# Stepwise mutation of a nanobody against monooxygenase ydhR

A proline, rigid and nonpolar, sits in a loop of the bacterial monooxygenase ydhR, with a charged glutamate close by on either side. That mixed surface was part of the target site for the nanobody varied here. All structures and binding outcomes below were computed predictions, not measurements.

Target sequence: MSVILQFDFELPPEVLGDALTASAQDLAKSITQEPGFIAKIWTENLQTGDAGGLYLFEDEASALKYAEMHSVRAVQMGGVNPRFKIYTVNKTLSGITSGDKFTRILAE

Starting nanobody: QWQLVESGGGLVQAGGSLRLSCTASGRDFIIPLAGWYRQTAGNEREWVAYIFLNGIPIYADSVKGRFTISRDNAKNTVYLQMNSLKPEDTAVYYCAAYFVDKYGRRSGSRRRSWGQGTPVTVSS

Folding the sequences together gives this model.
Amino acid sequence: MSVILQFDFELPPEVLGDALTASAQDLAKSITQEPGFIAKIWTENLQTGDAGGLYLFEDEASALKYAEMHSVRAVQMGGVNPRFKIYTVNKTLSGITSGDKFTRILAE
Amino acid sequence: QWQLVESGGGLVQAGGSLRLSCTASGRDFIIPLAGWYRQTAGNEREWVAYIFLNGIPIYADSVKGRFTISRDNAKNTVYLQMNSLKPEDTAVYYCAAYFVDKYGRRSGSRRRSWGQGTPVTVSS
């Protein structure tokens, strides 16, 4: 059953945005090959340095295995305070609030 | 319970070199990311360089090719080698670092930790 993984950490704002885009291309490609991976939306706050992503995984076991590995990798890559939570989706409420439109920002 | 102490600043002629050091002291910490900022009077601190735990550096455009950041994890020390110095490099240089425990959790406030600063003057 598909789950959402919310994974967050902190970086200096100076290494986010365009700097992160330039430096994380290979990481982004490698993430698409993780077992159970479906999708990721990369998220960042350029004022605070908060960074991370919202992932869609095929099941909780795959999401957890990735999150445990990435908690170690994130620190090795300079991230601070890695943390994650795993959620199932309330399909009824998400349907009412047009949850399928969440990715429209990518088409703009 | 932890401190950053800079050293190596001073007066140097344009075209010259200086090496700054920043040593962290305290217990039970890892520094996943550390670097240098600089500040002139009346201005905000300007980012200069960062170095990650794995040794990969990143630089501001204004110092690329002239400055080299490195770290010695055994000594908890970060270095900034400044070559081909220009009068516009004159500033107080501040070490900045993130401190975490062995699980990557922040050991204090959410802000970066700062040293007291070491002044660098480049004469023309």

Each step mutated the incumbent, meaning the best design so far, and was judged against it. Numbering runs sequentially along each chain and follows no antibody scheme. CDR1, CDR2 and CDR3 are the binder's variable loops.

## Step 1: Arg110 to Tyr

The binder bearing Arg110 to Tyr was predicted to engage the target about as tightly as the starting design did. The mutation traded a positive charge in CDR3 for an aromatic ring, but neither version could be placed reliably on the target, so the comparison revealed little about this position. The starting design remained the incumbent.

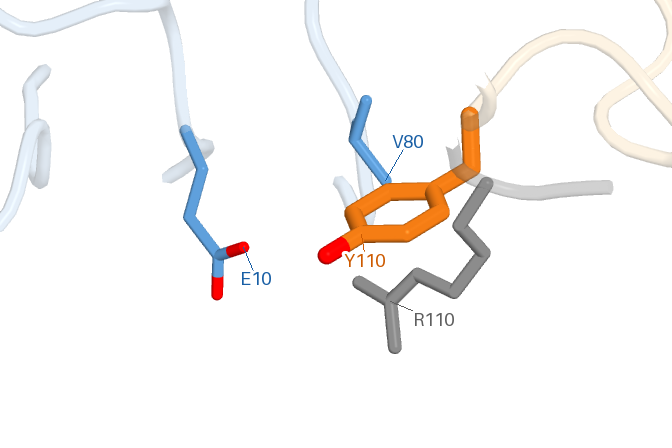
Arg110 to Tyr, with the old binder laid onto the new pose, showing the old side chain in gray, the new one in orange and target Glu10 and Val80 in blue. The close-ups each come from a single predicted structure, whose polar contacts are dashed; the text counts only contacts that most of the models share.

## Step 2: Tyr98 to Ala

Introduced into the incumbent, Tyr98 to Ala produced a predicted gain in binding. The binder now settled into a credible pose, although Ala98 in CDR3 only grazed target Val80. So slight a contact hardly explained the gain; more plausibly, the bulky tyrosine had obstructed docking. The mutation was carried forward.

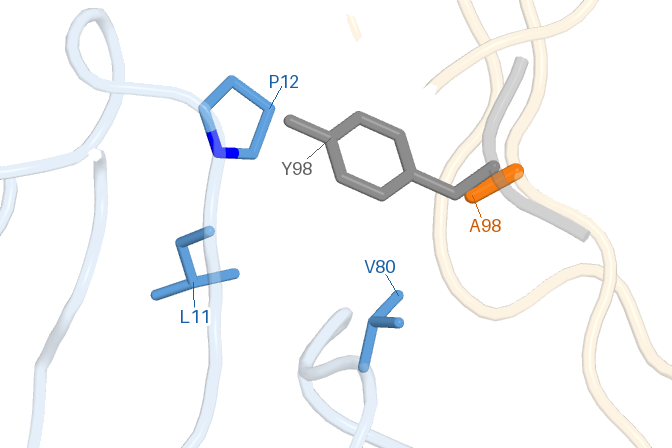
Tyr98 to Ala, with target Leu11, Pro12 and Val80.

## Step 3: Phe52 to Ala

Introducing Phe52 to Ala into the binder greatly raised its predicted affinity. The CDR2 phenylalanine had rested against target Val15 and Met77. Alanine kept only the Met77 contact, and binder Leu53 parted from target Val75.

Lost contacts alone could not explain an improvement. One inference was that the ring crowded this spot, and that a methyl group let the surrounding surfaces fit better. Ala52 joined the incumbent.

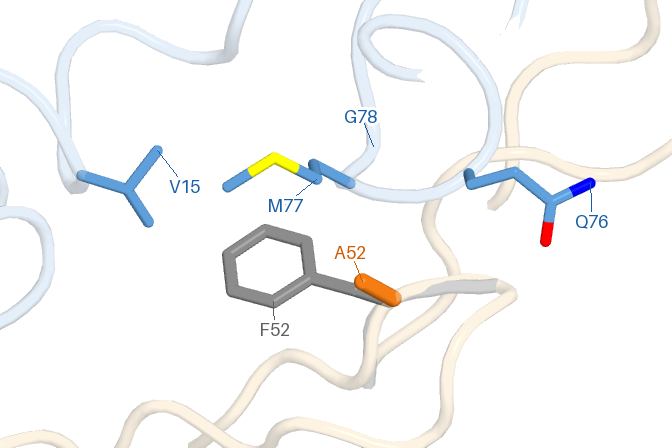
Phe52 to Ala, with target Val15, Gln76, Met77 and Gly78.

## Step 4: Tyr50 to Arg

For the Tyr50 to Arg variant, the computed affinity declined sharply. The CDR2 tyrosine had covered target Pro12 and Val15, whereas arginine reached only Val15. Binder Pro32, Trp47 and Ile58 also lost their packing against target Val80, Glu14 and Val15, respectively. A flexible, charged chain apparently could not replace a flat ring on this nonpolar patch, even with a glutamate nearby. Tyr50 stayed.

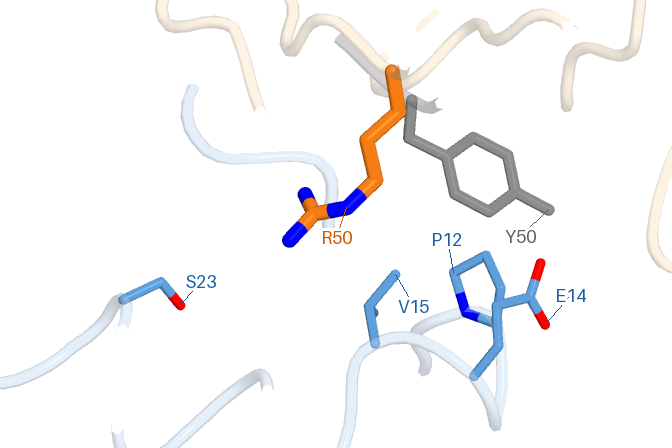
Tyr50 to Arg, with target Pro12, Glu14, Val15 and Ser23.

## Step 5: Pro32 to Leu

The modelled effect of Pro32 to Leu on binding was severely detrimental. The CDR1 proline had nestled against target Val75, Gly78 and Val80, and with leucine the binder no longer had a dependable pose. Leucine is also nonpolar, so proline's compact shape, or its restraint on the loop backbone, probably mattered beyond hydrophobicity. The mutation was dropped.

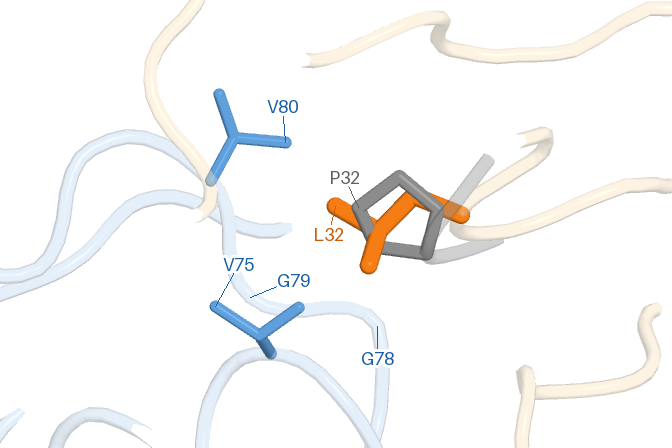
Pro32 to Leu, with target Val75, Gly78, Gly79 and Val80.

## Step 6: Ser107 to Leu and Arg112 to Phe

Versus the incumbent, the variant with Ser107 to Leu and Arg112 to Phe was predicted to bind better. In CDR3, position 107 made no lasting target contact in either form. Arg112 had only brushed target Pro12 and Glu14, while Phe112 packed against Pro12. Binder Tyr50 gained a hydrogen bond to target Glu14 and binder Arg111 settled against target Pro12, although binder Arg106 lost its packing on target Val80.

Aromatic rings pair well with proline, which made Phe112 a plausible contributor, but neither mutation was tested alone. Both were carried forward.

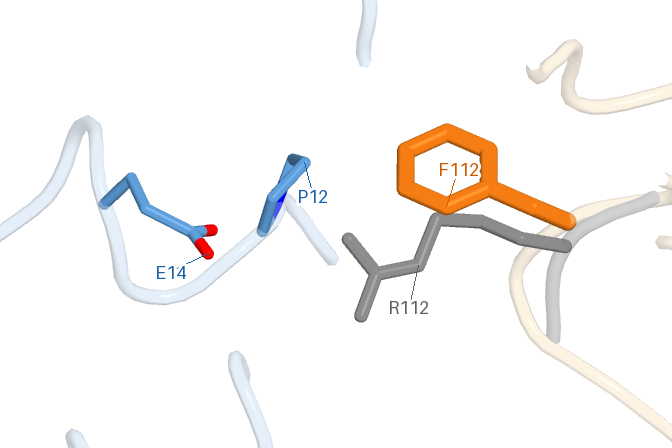
Arg112 to Phe, with target Pro12 and Glu14.

## Step 7: Pro32 to Asp

The binder bearing Pro32 to Asp was predicted to engage the target far less tightly than the incumbent did. Aspartate lost target Val75 and only skimmed Gly78 and Val80, and the pose shifted. Binder Leu33, Trp47 and Tyr50 lost their packing on target Gly78, Glu14 and Pro12, respectively. Trp47 moved to target Ala22 and Ser23, and binder Tyr37 hydrogen-bonded to the backbone of target Glu14, but this did not compensate. Besides removing proline's shape, the mutation likely placed a charge against an unwelcoming nonpolar surface. Pro32 stayed.

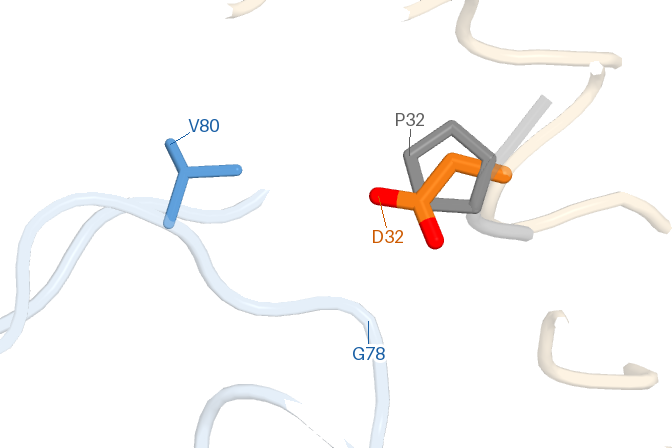
Pro32 to Asp, with target Gly78 and Val80 and the old binder laid onto the new pose.

## Step 8: Tyr103 to Asn

Introduced into the incumbent, Tyr103 to Asn produced no appreciable change in predicted binding. Both residues made only glancing contact with target Pro82, suggesting that the ring at this CDR3 position contributed little. The incumbent was kept.

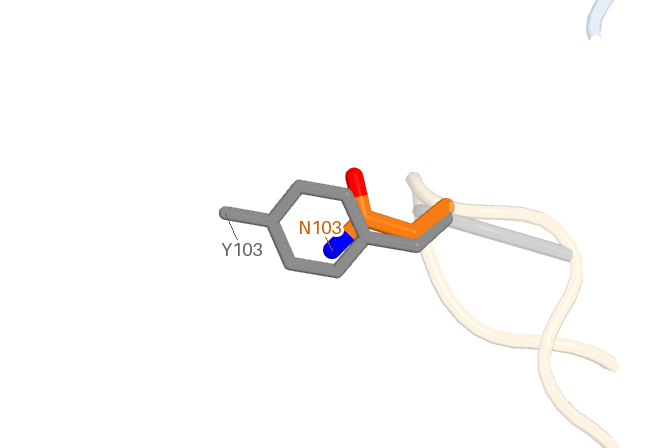
Tyr103 to Asn, with no target residue close enough to be drawn.

## Step 9: Pro32 to Ala and Leu33 to Asp

Introducing Pro32 to Ala and Leu33 to Asp into the binder greatly lowered its predicted affinity. The proline had fitted against target Val75, Gly78 and Val80, and its CDR1 neighbor Leu33 had spanned target Pro12 and Gly78. The double mutant could not be docked with confidence. Losing the proline ring, putting a charge in a nonpolar contact, or both could have been responsible. Neither mutation was retained.

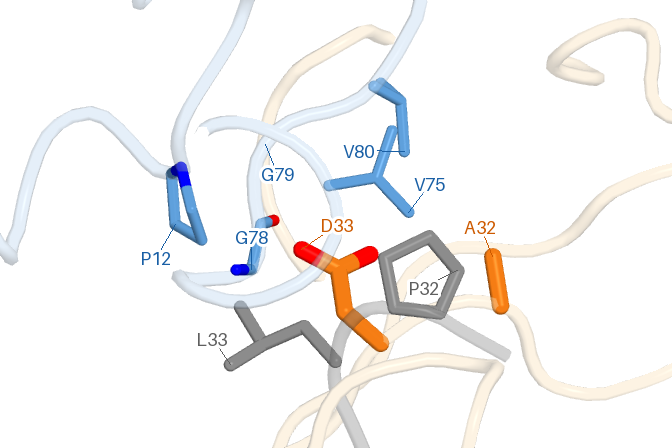
Pro32 to Ala and Leu33 to Asp, with target Pro12, Val75, Gly78, Gly79 and Val80.

## Step 10: Ala52 to Phe

For the Ala52 to Phe variant, the predicted affinity declined. The restored ring touched target Val15 as well as Met77, and binder Leu53 and Arg106 regained target Val75 and Val80, respectively. In exchange, binder Pro32 lost target Val80 and binder Phe112 lost target Pro12. This reversal supported the reading of step 3: bulk here seemed to add local contacts at the expense of more valuable ones. Ala52 stayed.

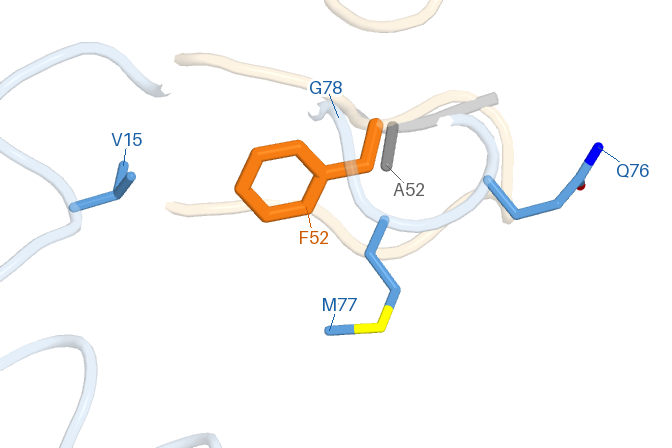
Ala52 to Phe, with target Val15, Gln76, Met77 and Gly78.

## Step 11: Gly104 to Phe and Arg106 to Tyr

The joint effect of Gly104 to Phe and Arg106 to Tyr on computed binding was detrimental. In CDR3, Phe104 preserved glycine's backbone hydrogen bond with target Asn81 and added packing on target Val72, Val75 and Pro82. Arg106 had formed a salt bridge with target Glu10 and a backbone hydrogen bond to Asn81; tyrosine instead hydrogen-bonded to Glu10 and lay against it and target Val80. Binder Asn54 gained a hydrogen bond to the backbone of target Gln76, while binder Arg111 left target Pro12.

The new packing apparently did not repay what was disturbed, though the cost could not be assigned to either mutation. Both were dropped.

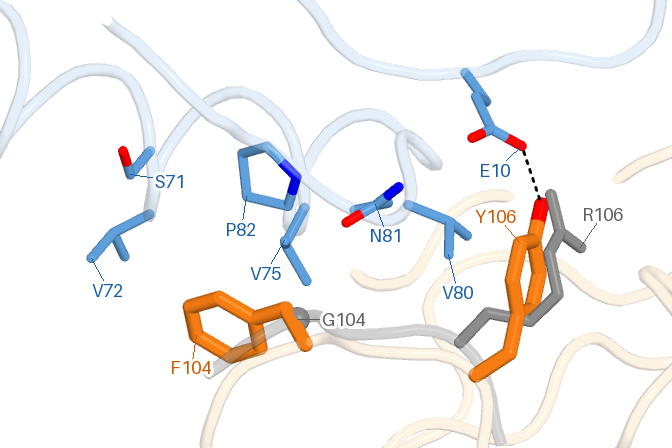
Gly104 to Phe and Arg106 to Tyr, with target Glu10, Val72, Val75, Val80, Asn81 and Pro82.

## Step 12: Asn54 to Asp and Tyr103 to Phe

Versus the incumbent, the variant with Asn54 to Asp and Tyr103 to Phe was predicted to bind about equally well. Asp54 in CDR2 kept both the packing and the backbone-to-backbone hydrogen bond with target Gln76, a type of bond that uses no side-chain atoms. Phe103, like tyrosine, scarcely reached target Pro82. The incumbent was unchanged.

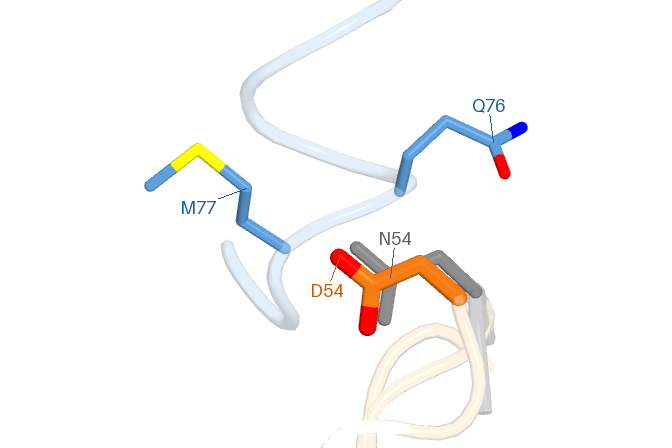
Asn54 to Asp, with target Gln76 and Met77.

## Step 13: Ile58 to Val and Arg111 to Phe

The binder bearing Ile58 to Val and Arg111 to Phe was expected to engage the target about as tightly as the incumbent did. The shorter valine in CDR2 nearly lost touch with target Val15. In CDR3, Phe111 gave up arginine's hydrogen bond to the backbone of target Thr48 but extended its packing from target Pro12 to Glu10, Leu11 and Val80. Target Val80 also gained binder Arg106 as a partner and lost binder Pro32. Gains and losses may have cancelled, and neither mutation was kept.

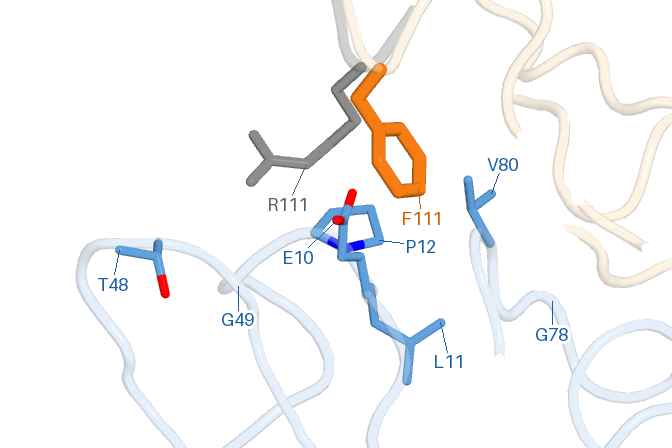
Arg111 to Phe, with target Glu10, Leu11, Pro12, Thr48 and Val80.

## Step 14: Gly104 to Lys

Introduced into the incumbent, Gly104 to Lys produced a large loss in predicted binding. Lysine made no stable target contact, and the backbone hydrogen bond with target Asn81 disappeared. Binder Arg106 lost its bonds to target Glu10 and Asn81, and binder Tyr50 its hydrogen bond to target Glu14.

Phenylalanine at position 104 had preserved the backbone bond, so size alone was an unlikely cause. Lysine's charge, beside binder Arg105 and Arg106, may have unsettled the loop. Gly104 stayed.

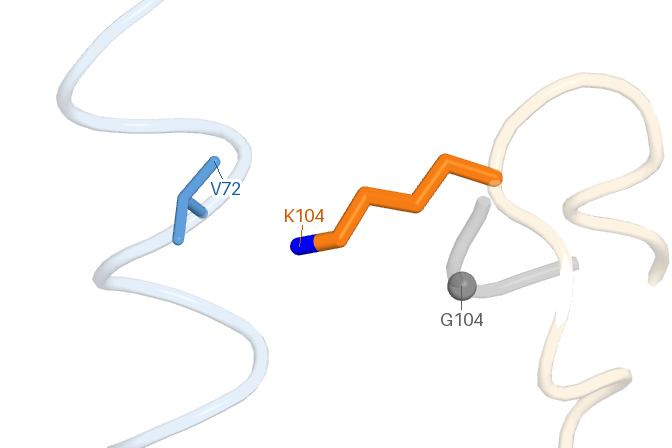
Gly104 to Lys, with target Val72 and the old binder laid onto the new pose.

## Step 15: Asn54 to Gln

Introducing Asn54 to Gln into the binder kept its predicted affinity about level. Glutamine held the same backbone bond and packing with target Gln76, and its extra length reached target Met77 without evident benefit. As with aspartate, the backbone seemed to matter more than the choice of polar side chain. Asn54 was retained.

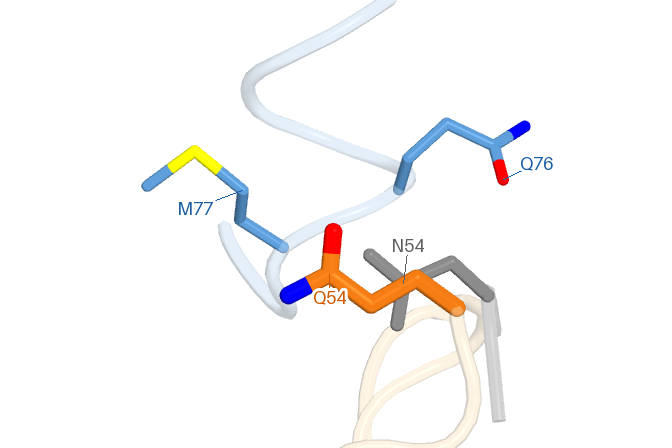
Asn54 to Gln, with target Gln76 and Met77.

## Step 16: Arg105 to Tyr

For the Arg105 to Tyr variant, the modelled affinity held roughly steady. Arginine had lightly touched target Asn81, and tyrosine brushed both Asn81 and Pro82. This CDR3 position appeared too peripheral for either charge or ring to count for much, and the incumbent stood.

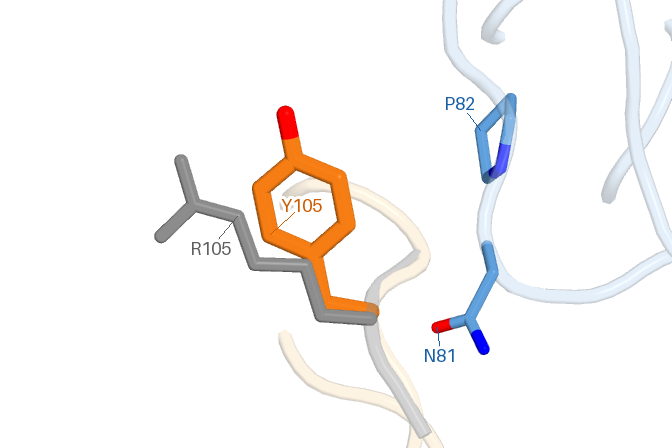
Arg105 to Tyr, with target Asn81 and Pro82.

## Step 17: Leu33 to Val

The predicted effect of Leu33 to Val on binding was essentially neutral. Valine still bridged target Pro12 and Gly78. Binder Tyr50 and Arg106 gained packing on target Glu14 and Val80, respectively, and binder Arg111 slid from target Pro12 to Pro13. A smaller aliphatic side chain thus seemed adequate here, but it offered no advantage and Leu33 stayed.

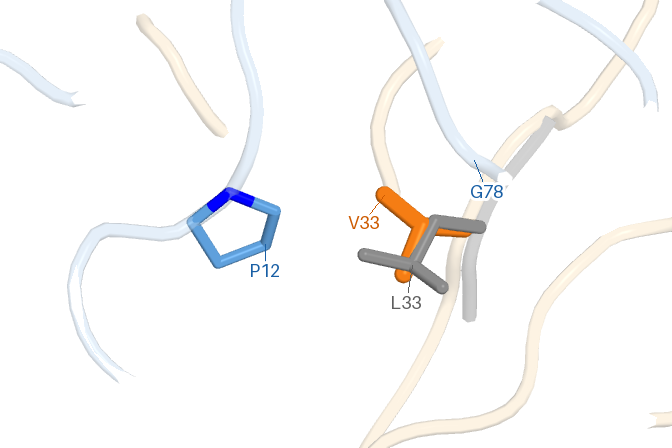
Leu33 to Val, with target Pro12 and Gly78.

## Step 18: Arg106 to Lys

Versus the incumbent, the Arg106 to Lys variant was predicted to bind about equally well. Lysine kept the backbone hydrogen bond to target Asn81 but lost the salt bridge with target Glu10. That bridge therefore appeared dispensable, at least while the position remained positively charged. The mutation was not adopted.

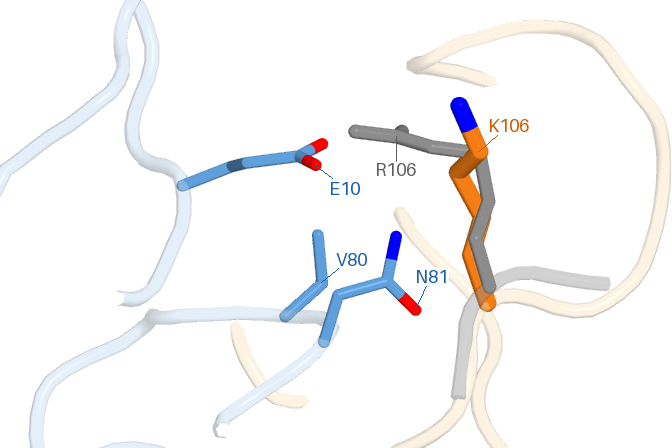
Arg106 to Lys, with target Glu10, Val80 and Asn81.

## The final design

The best design overall was the incumbent from step 6, carrying Phe52 to Ala, Tyr98 to Ala, Ser107 to Leu and Arg112 to Phe. It was predicted to bind far better than the start, and its interface was modelled with confidence.

Final nanobody: QWQLVESGGGLVQAGGSLRLSCTASGRDFIIPLAGWYRQTAGNEREWVAYIALNGIPIYADSVKGRFTISRDNAKNTVYLQMNSLKPEDTAVYYCAAAFVDKYGRRLGSRRFSWGQGTPVTVSS

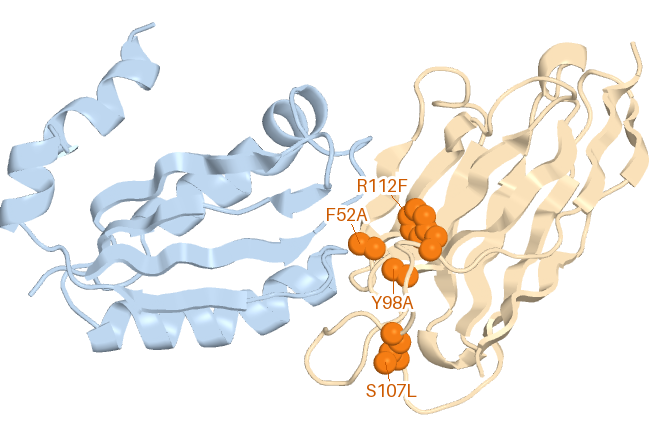
The whole final complex, with the target in pale blue, the binder in pale orange and the side chains that differ from the start as orange spheres.

## What this target wants from a binder

The predictions favored close nonpolar packing on two neighboring target patches. Against target Val75, Gly78 and Val80, they preferred proline at binder position 32. Around target Pro12 and Val15, they favored binder Tyr50, supported by Ile58 and probably Phe112, with framework Trp47 against target Glu14. Leucine or valine at binder position 33 linked the patches. Small side chains were preferred at binder positions 52 and 98, where alanine outperformed an aromatic ring.

Backbone hydrogen bonds completed the interface, from binder Leu53 and Asn54 to target Gln76 and from binder Gly104 and Arg106 to target Asn81. Glycine was the safest choice at position 104, arginine or lysine served at 106, and positions 54, 103 and 105 tolerated the substitutions tried.

The predictions argued against replacing binder Pro32, restoring a ring at 52, or placing a positive charge at 50 or 104. Aspartate at 33 was also suspect, though never tested alone. Additional contacts did not by themselves improve predicted binding, particularly when they displaced existing ones.